# Side-chain changes in a minibinder against Peptidase M23

A strand-borne tryptophan, sharing its surface with several arginines, marked the site on Peptidase M23 from Methylobacteriaceae that was addressed here with an 89-residue helical minibinder. All structures and outcomes were computed, so even plausible effects on binding remain unmeasured predictions.

Target sequence (possibly a single domain): MESPAGSVRIARRFCAAALVLATQDAGAQAAPCPRRVPVEAPIARPFGIGLRPLSLTPVLHAGVVYVTRPGLTVRALGDGLVASCKAAGRRGSHLWITQRGGLRLRYGPLSTRLRPHAVVQAGAVLGTTLRTPLTLRGLRHGRWVDPLRAACGPVG

Starting binder: MSDKEEREEYFEIFLDIMEEVEEEPTSAYEVISEHIKDFSKKEQLVLVEFKIEDLELLIENDDFFNESQKKMLRIELEQFKKKEKELKK

Modelled complex:
Amino acid sequence: MESPAGSVRIARRFCAAALVLATQDAGAQAAPCPRRVPVEAPIARPFGIGLRPLSLTPVLHAGVVYVTRPGLTVRALGDGLVASCKAAGRRGSHLWITQRGGLRLRYGPLSTRLRPHAVVQAGAVLGTTLRTPLTLRGLRHGRWVDPLRAACGPVG
Amino acid sequence: MSDKEEREEYFEIFLDIMEEVEEEPTSAYEVISEHIKDFSKKEQLVLVEFKIEDLELLIENDDFFNESQKKMLRIELEQFKKKEKELKK
């Protein structure tokens, strides 16, 4: 019988390592996800592996890039909490939204009136697109994840 | 401004650079080096260290790339590690 008296420090360390190494981002369930599309626009560059066309070196395209024009409405993919709204250097703001399961989504650049700590529901208006195309990124447990797969389970 | 807040600001700068790097046809080392050249040595070091951490995770902890691709990423990683050493002088 495994005892809970096993060193908390050792167990915590191994659990974190196992989470990083063994976790498949398969989604625990096909929870309702009313929005799979953050903006009414085609995807210019999906999440995934690519090759740089001149150097032929591998790259992870961790940001989903959309074919947007200024003024399109950006909507939340899921229920979450606005963690921050960061001015993104040259071109507007980026929103970080924390969702269930340790998922952090970064939307931007966009024009937004949302403030830190705002609660949003799936489909809530986050802001509007700017001249720079909208990019969506997802982080879970310090790793890049496909934000569209991670924000929503299998298509329901 | 606290050290944590300062690091978070550099992480946003790093992400802005990465958005451009991911779209560029040439090597990440050349693009990043050009973007940060006018930053102080301390600032360049923080940004280079973010890139090193990113590459290490992609090589060691993620299954996105096959071993041949990881070999190429290790070459890129060594370029950034050399830059890190230069910046620490």
């Amino acid at each position: 019988m495994e005892s809970p008296a096993g060193s908390v420090r050792i167990a915590r360390r191994f659990c974190a390592a196992a989470l990083v190494l063994a976790t498949q981002d398969a989604g625990a369930q096909a929870a309702p996800c009313p929005r799979r599309v953050p903006v009414e626009a085609p995807i210019a560059r999906p999440f995934g592996i690519g090759l740089r066309p001149l150097s032929l070196t591998p790259v992870l395209h961790a940001g989903v890039v959309y074919v947007t024009r200024p003024g399109l409405t950006v909507r939340a993919l899921g229920d979450g909490l606005v963690a921050s709204c960061k001015a993104a250097g040259r071109r507007g703001s980026h929103l970080w939204i924390t969702q269930r399961g340790g998922l952090r989504l970064r939307y931007g650049p966009l024009s937004t009136r949302l403030r830190p700590h705002a609660v949003v529901q799936a489909g809530a208006v986050l802001g509007t697109t700017l001249r720079t195309p909208l990019t969506l990124r997802g982080l879970r447990h310090g790793r890049w994840v496909d934000p569209l797969r991670a924000a929503c389970g299998p298509v329901g | 401004m606290s050290d944590k807040e300062e690091r978070e600001e550099y992480f946003e700068i790093f992400l802005d650079i990465m958005e451009e790097v991911e779209e560029e046809p040439t090597s990440a080392y050349e693009v990043i080096s050009e973007h940060i050249k006018d930053f102080s040595k301390k600032e360049q070091l923080v940004l280079v260290e973010f890139k090193i951490e990113d590459l290490e995770l992609l090589i060691e902890n993620d299954d996105f790339f096959n071993e041949s691709q990881k070999k190429m990423l290790r070459i890129e990683l060594e370029q950034f590690k050399k830059k890190e050493k230069e910046l620490k002088k």

In the starting model, binder helix 1 lay against that tryptophan, the target's Trp96, and against Arg106, Arg137 and Trp144. The following binder loop met target residues 52–55, while the binder's Phe64, Phe65 and helix 4 covered a hydrophobic patch around the target's Pro58 and Leu60. Each variant was built on, and compared with, the best design so far, called the template.

## 1. E19K

E19K was predicted to destabilize the complex severely. Glu19, on binder helix 1, had packed against the target's Thr135, whereas the lysine variant could not be docked with confidence. Reversing the charge near the target's Arg106 and Arg137 probably introduced repulsion.

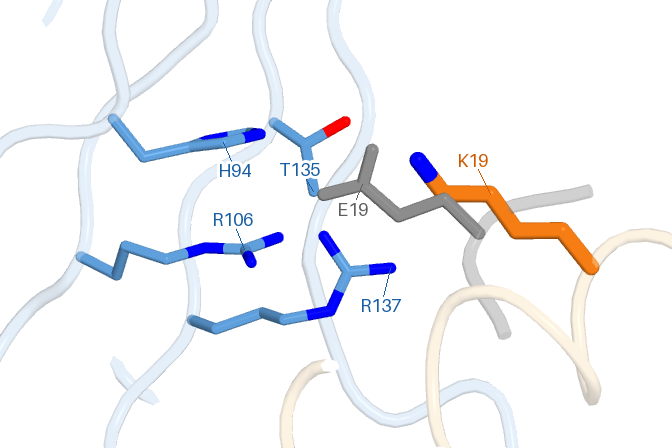
E19K beside target His94, Arg106, Thr135 and Arg137, with the old side chain gray, the new one orange and target residues blue. In every panel, a dashed line is a polar contact in that particular model; the discussion ignores those that don't recur across predictions.

## 2. L58A

By the score, L58A was inferior. Leu58, on binder helix 3, had only grazed the target's Leu60. Alanine made no lasting contact and the pose shifted, suggesting that a longer side chain helped seat this helix.

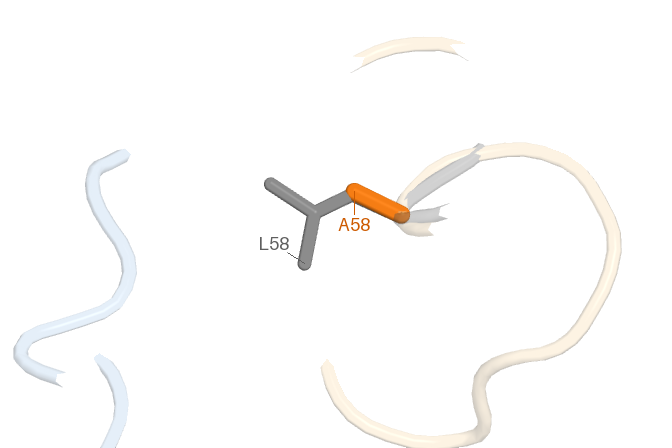
L58A, with the old binder overlaid on the new pose and no target residue close enough to draw.

## 3. F65M

F65M was predicted to destabilize the complex. The binder's loop residue Phe65 had covered the target's Ile49, Pro58, Val59 and Leu60, but methionine retained only Pro58. The neighboring Phe64 also lost the target's Phe47 and Leu60, so the rigid ring appeared to organize packing beyond its own contacts.

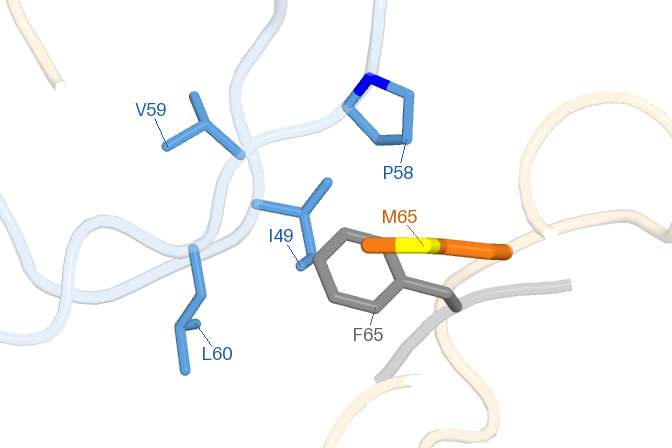
F65M with target Ile49, Pro58, Val59 and Leu60.

## 4. E23P

E23P proved far inferior by the score. Glu23, at the end of binder helix 1, had lightly touched the target's Arg45 and Val65, and with proline no reliable pose emerged. Proline removed both a charge and a backbone hydrogen-bond donor, and may have distorted the approach to the next loop.

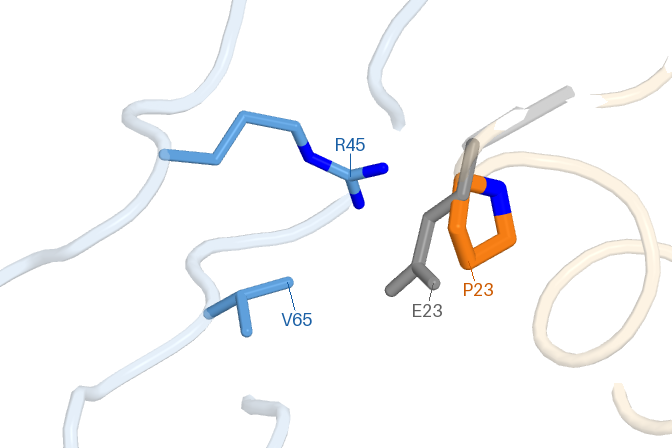
E23P with target Arg45 and Val65.

## 5. P25W

A less stable complex was predicted for P25W. The binder's loop residue Pro25 had packed on the target's Pro53 and Leu54 and formed backbone-to-backbone hydrogen bonds with Leu54 and Ser55. Tryptophan merely brushed the target's Arg52 and Ser55 in a shifted pose, probably being too bulky for this close backbone pairing.

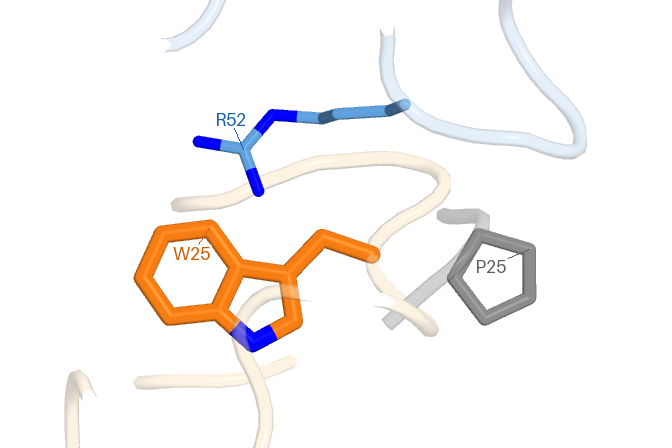
P25W near target Arg52, with the old binder overlaid on the new pose.

## 6. D16I

D16I left the score essentially unchanged and was not adopted. Asp16, on binder helix 1, had formed a salt bridge with the target's Arg106, whereas isoleucine only skimmed Ala88, Arg91, His94 and Arg106. The pose shifted, pairing binder Glu20 with target Arg91 and binder Phe11 with target Trp144, which may have offset the loss.

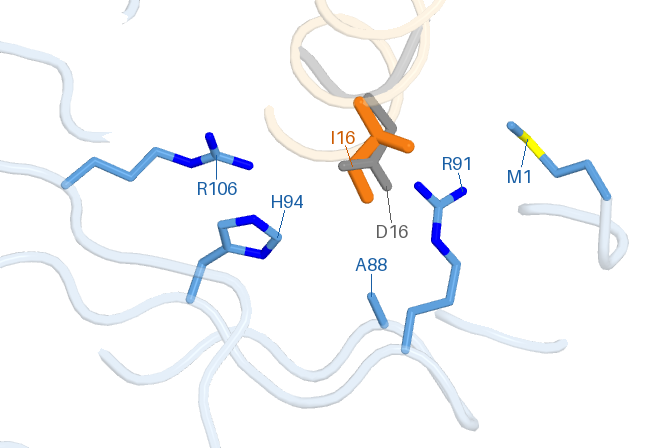
D16I among target Met1, Ala88, Arg91, His94 and Arg106, with the old binder overlaid on the new pose.

## 7. D62Q

The D62Q variant was inferior by the score. Asp62, in the loop after binder helix 3, had made marginal contact with the target's Arg143. Glutamine had no steady partner, and the binder took up a different pose. Weak charge attraction may have been lost, but so slight a contact hardly explained the rearrangement.

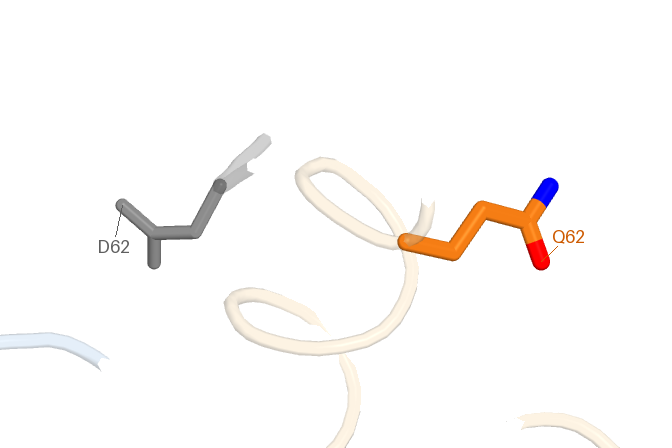
D62Q, with the old binder overlaid on the new pose and no target residue within drawing range.

## 8. F14Y/M18L/E60D

F14Y/M18L/E60D was predicted to stabilize the complex and became the template. Binder positions 14 (helix 1) and 60 (helix 3) had no steady target contact before or after. On helix 1, Met18 had grazed the target's Arg137, and Leu18 grazed Trp144 as well.

The pose shifted, so that binder Glu22 packed on target His61, while binder Thr26 packed on target Leu54 and hydrogen-bonded to Ser55 through the backbone. The benefit may therefore have been indirect, and no single change could be credited.

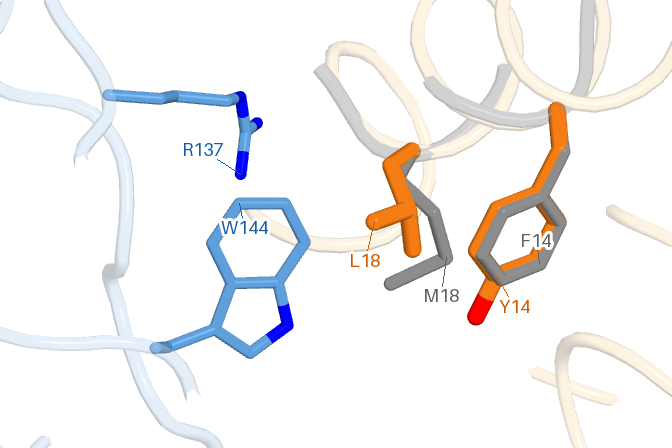
M18L and F14Y with target Arg137 and Trp144.

## 9. L57F

Strong destabilization was predicted for L57F. Leu57, on binder helix 3, had lain at the fringe of the target's Gly142 and Arg143, and phenylalanine held no steady contact. In the shifted pose, binder Phe65 lost target Val59 and Leu60, and binder Glu22 lost target His61. The larger ring presumably disturbed how the binder sat on the site.

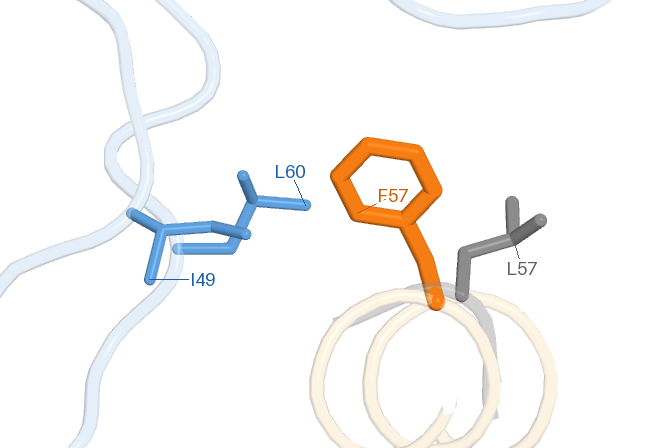
L57F near target Ile49 and Leu60, with the old binder overlaid on the new pose.

## 10. E12G/L15Y/E19Q

E12G/L15Y/E19Q, all on binder helix 1, was far inferior by the score and yielded no dependable pose. Glu12 had packed on the target's Lys86, hydrogen-bonded to Trp96 and formed a salt bridge with Arg106. Binder Leu15 had packed on target Trp96, Arg106 and Trp144, and in this template binder Glu19 paired with target Arg137. Losing two acids and enlarging the leucine could each have contributed.

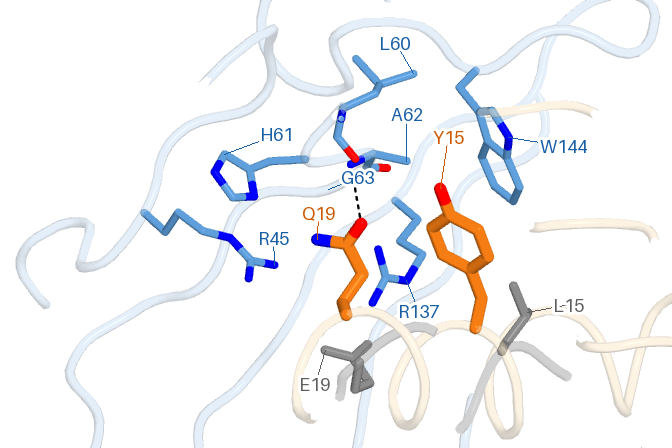
L15Y and E19Q with target Arg45, Leu60, His61, Ala62, Gly63, Arg137 and Trp144.

## 11. L58Q

L58Q was superior by the score and was carried forward as the template. By then Leu58, on binder helix 3, packed against the target's Leu60, and glutamine did the same, so the contacts did not explain the gain. Unlike alanine, glutamine had the length to reach its partner, and its polar tip may have suited a partly exposed position.

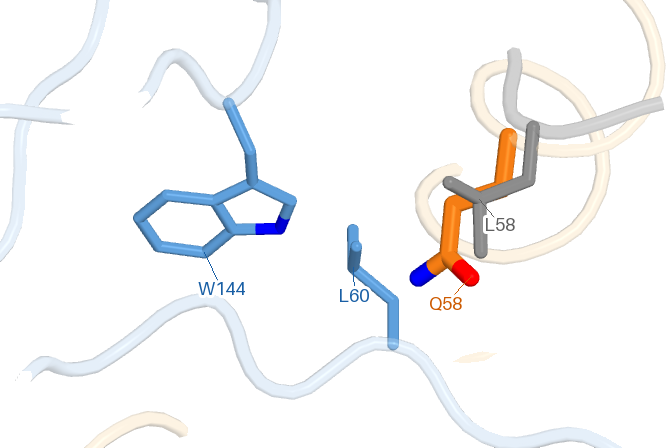
L58Q with target Leu60 and Trp144.

## 12. M1W/L15E/P25E

M1W/L15E/P25E was predicted to destabilize the complex greatly. Binder position 1 made no steady contact with either side chain. Binder Glu15 kept the target's Trp96 and Trp144 but lost Arg106, and binder Glu12 lost its salt bridge to that arginine, although Glu19 gained one.

In the binder loop, Glu25 packed on target Arg52 and Leu54 and hydrogen-bonded to Leu54 and Ser55, but proline's contact with Pro53 disappeared, as did binder Thr26's contacts with Leu54 and Ser55. Placing a charge against two tryptophans was a likely cost, though the changes were not separated.

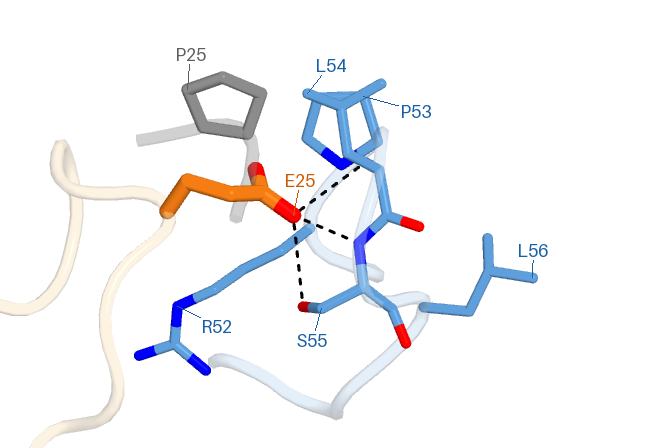
P25E with target Arg52, Pro53, Leu54, Ser55 and Leu56.

## 13. L15G

By the score, L15G was markedly inferior. Leu15, on binder helix 1, had nestled among the target's Trp96, Arg106 and Trp144, and without it the model found no trustworthy pose. Glycine probably left this hydrophobic spot empty and may also have loosened the helix.

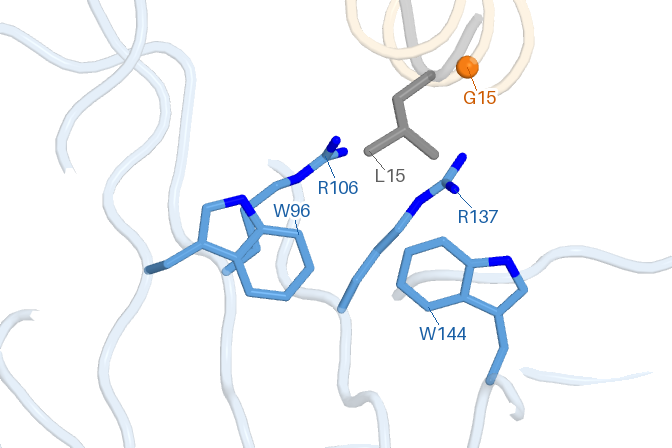
L15G with target Trp96, Arg106, Arg137 and Trp144.

## 14. E5R/N61G/Q69Y

E5R/N61G/Q69Y was predicted to destabilize the complex. Binder position 5 (helix 1) remained without steady contact, and loop position 61 still only brushed the target's Arg143. On binder helix 4, Tyr69 kept glutamine's packing on target Pro58, adding Ile49 and a hydrogen bond to the Leu60 backbone.

Elsewhere, binder Pro25 lost its backbone-to-backbone bonds with target Leu54 and Ser55, and binder Thr26 lost its packing on Leu54. Other polar contacts formed, but the disturbed loop pairing may have outweighed these gains.

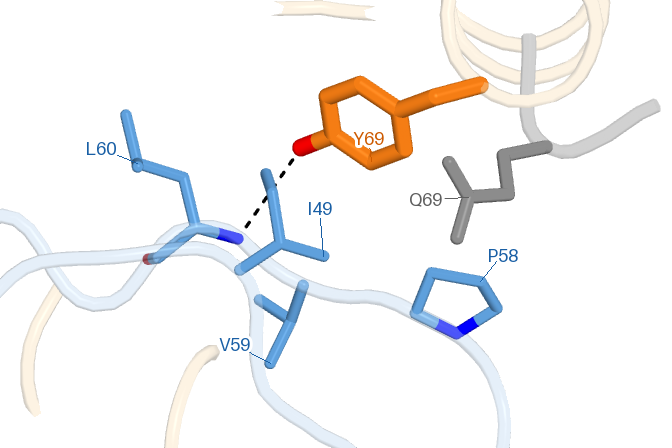
Q69Y with target Ile49, Pro58, Val59 and Leu60.

## 15. L15W/T26L/N61D

L15W/T26L/N61D fell far below the template by the score, and its docking was uncertain. The changes replaced the binder's Leu15 at target Trp96 and Trp144, its Thr26 at target Leu54 and Ser55, and its Asn61 at the edge of target Arg143. Tryptophan may have overfilled the leucine's place, as tyrosine may have done, but neither was tested alone.

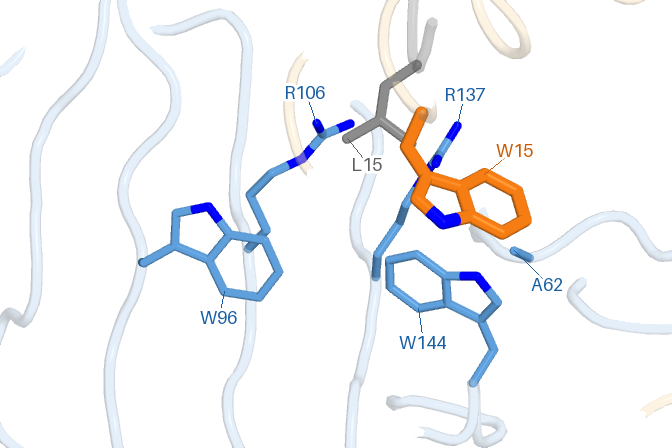
L15W with target Ala62, Trp96, Arg106, Arg137 and Trp144.

## Best design and preferences of the target

The best design was variant 11, carrying F14Y/M18L/L58Q/E60D. It was far superior to the start by the score, and its interface was modelled with confidence.

Final binder: MSDKEEREEYFEIYLDILEEVEEEPTSAYEVISEHIKDFSKKEQLVLVEFKIEDLELQIDNDDFFNESQKKMLRIELEQFKKKEKELKK

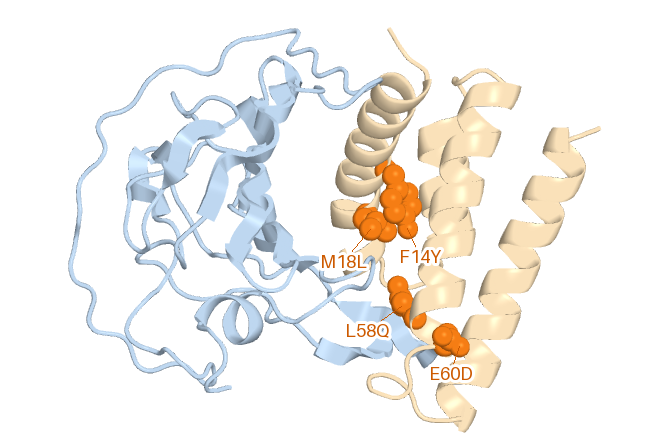
The final complex, with the target pale blue, the binder pale orange and side chains that differ from the start as orange spheres.

The predictions favored two hydrophobic anchors on the binder. One was the mid-sized Leu15 against target Trp96 and Trp144, with Phe11 beside it. The other was the aromatic pair Phe64 and Phe65, together covering target Phe47, Ile49 and residues 58–60. Between them, the compact Pro25 paired its backbone with target Leu54 and Ser55.

Acidic side chains suited the target's basic surface. Binder Glu12 paired with Arg106, Glu19 with Arg137, Glu22 with Arg45 and Arg137, and Glu23 with Arg45. Binder Asp60 reached target Arg143 in the final model, whereas binder Asp16 appeared replaceable. At binder position 58, glutamine was preferred for contact with target Leu60.

Single changes argued against glycine at binder position 15, lysine at 19, proline at 23, bulky aromatics at 25 or 57, alanine at 58, glutamine at 62 and methionine at 65. Overall, the predictions favored preserving both anchors, the loop's backbone pairing and the acids facing the target's arginines.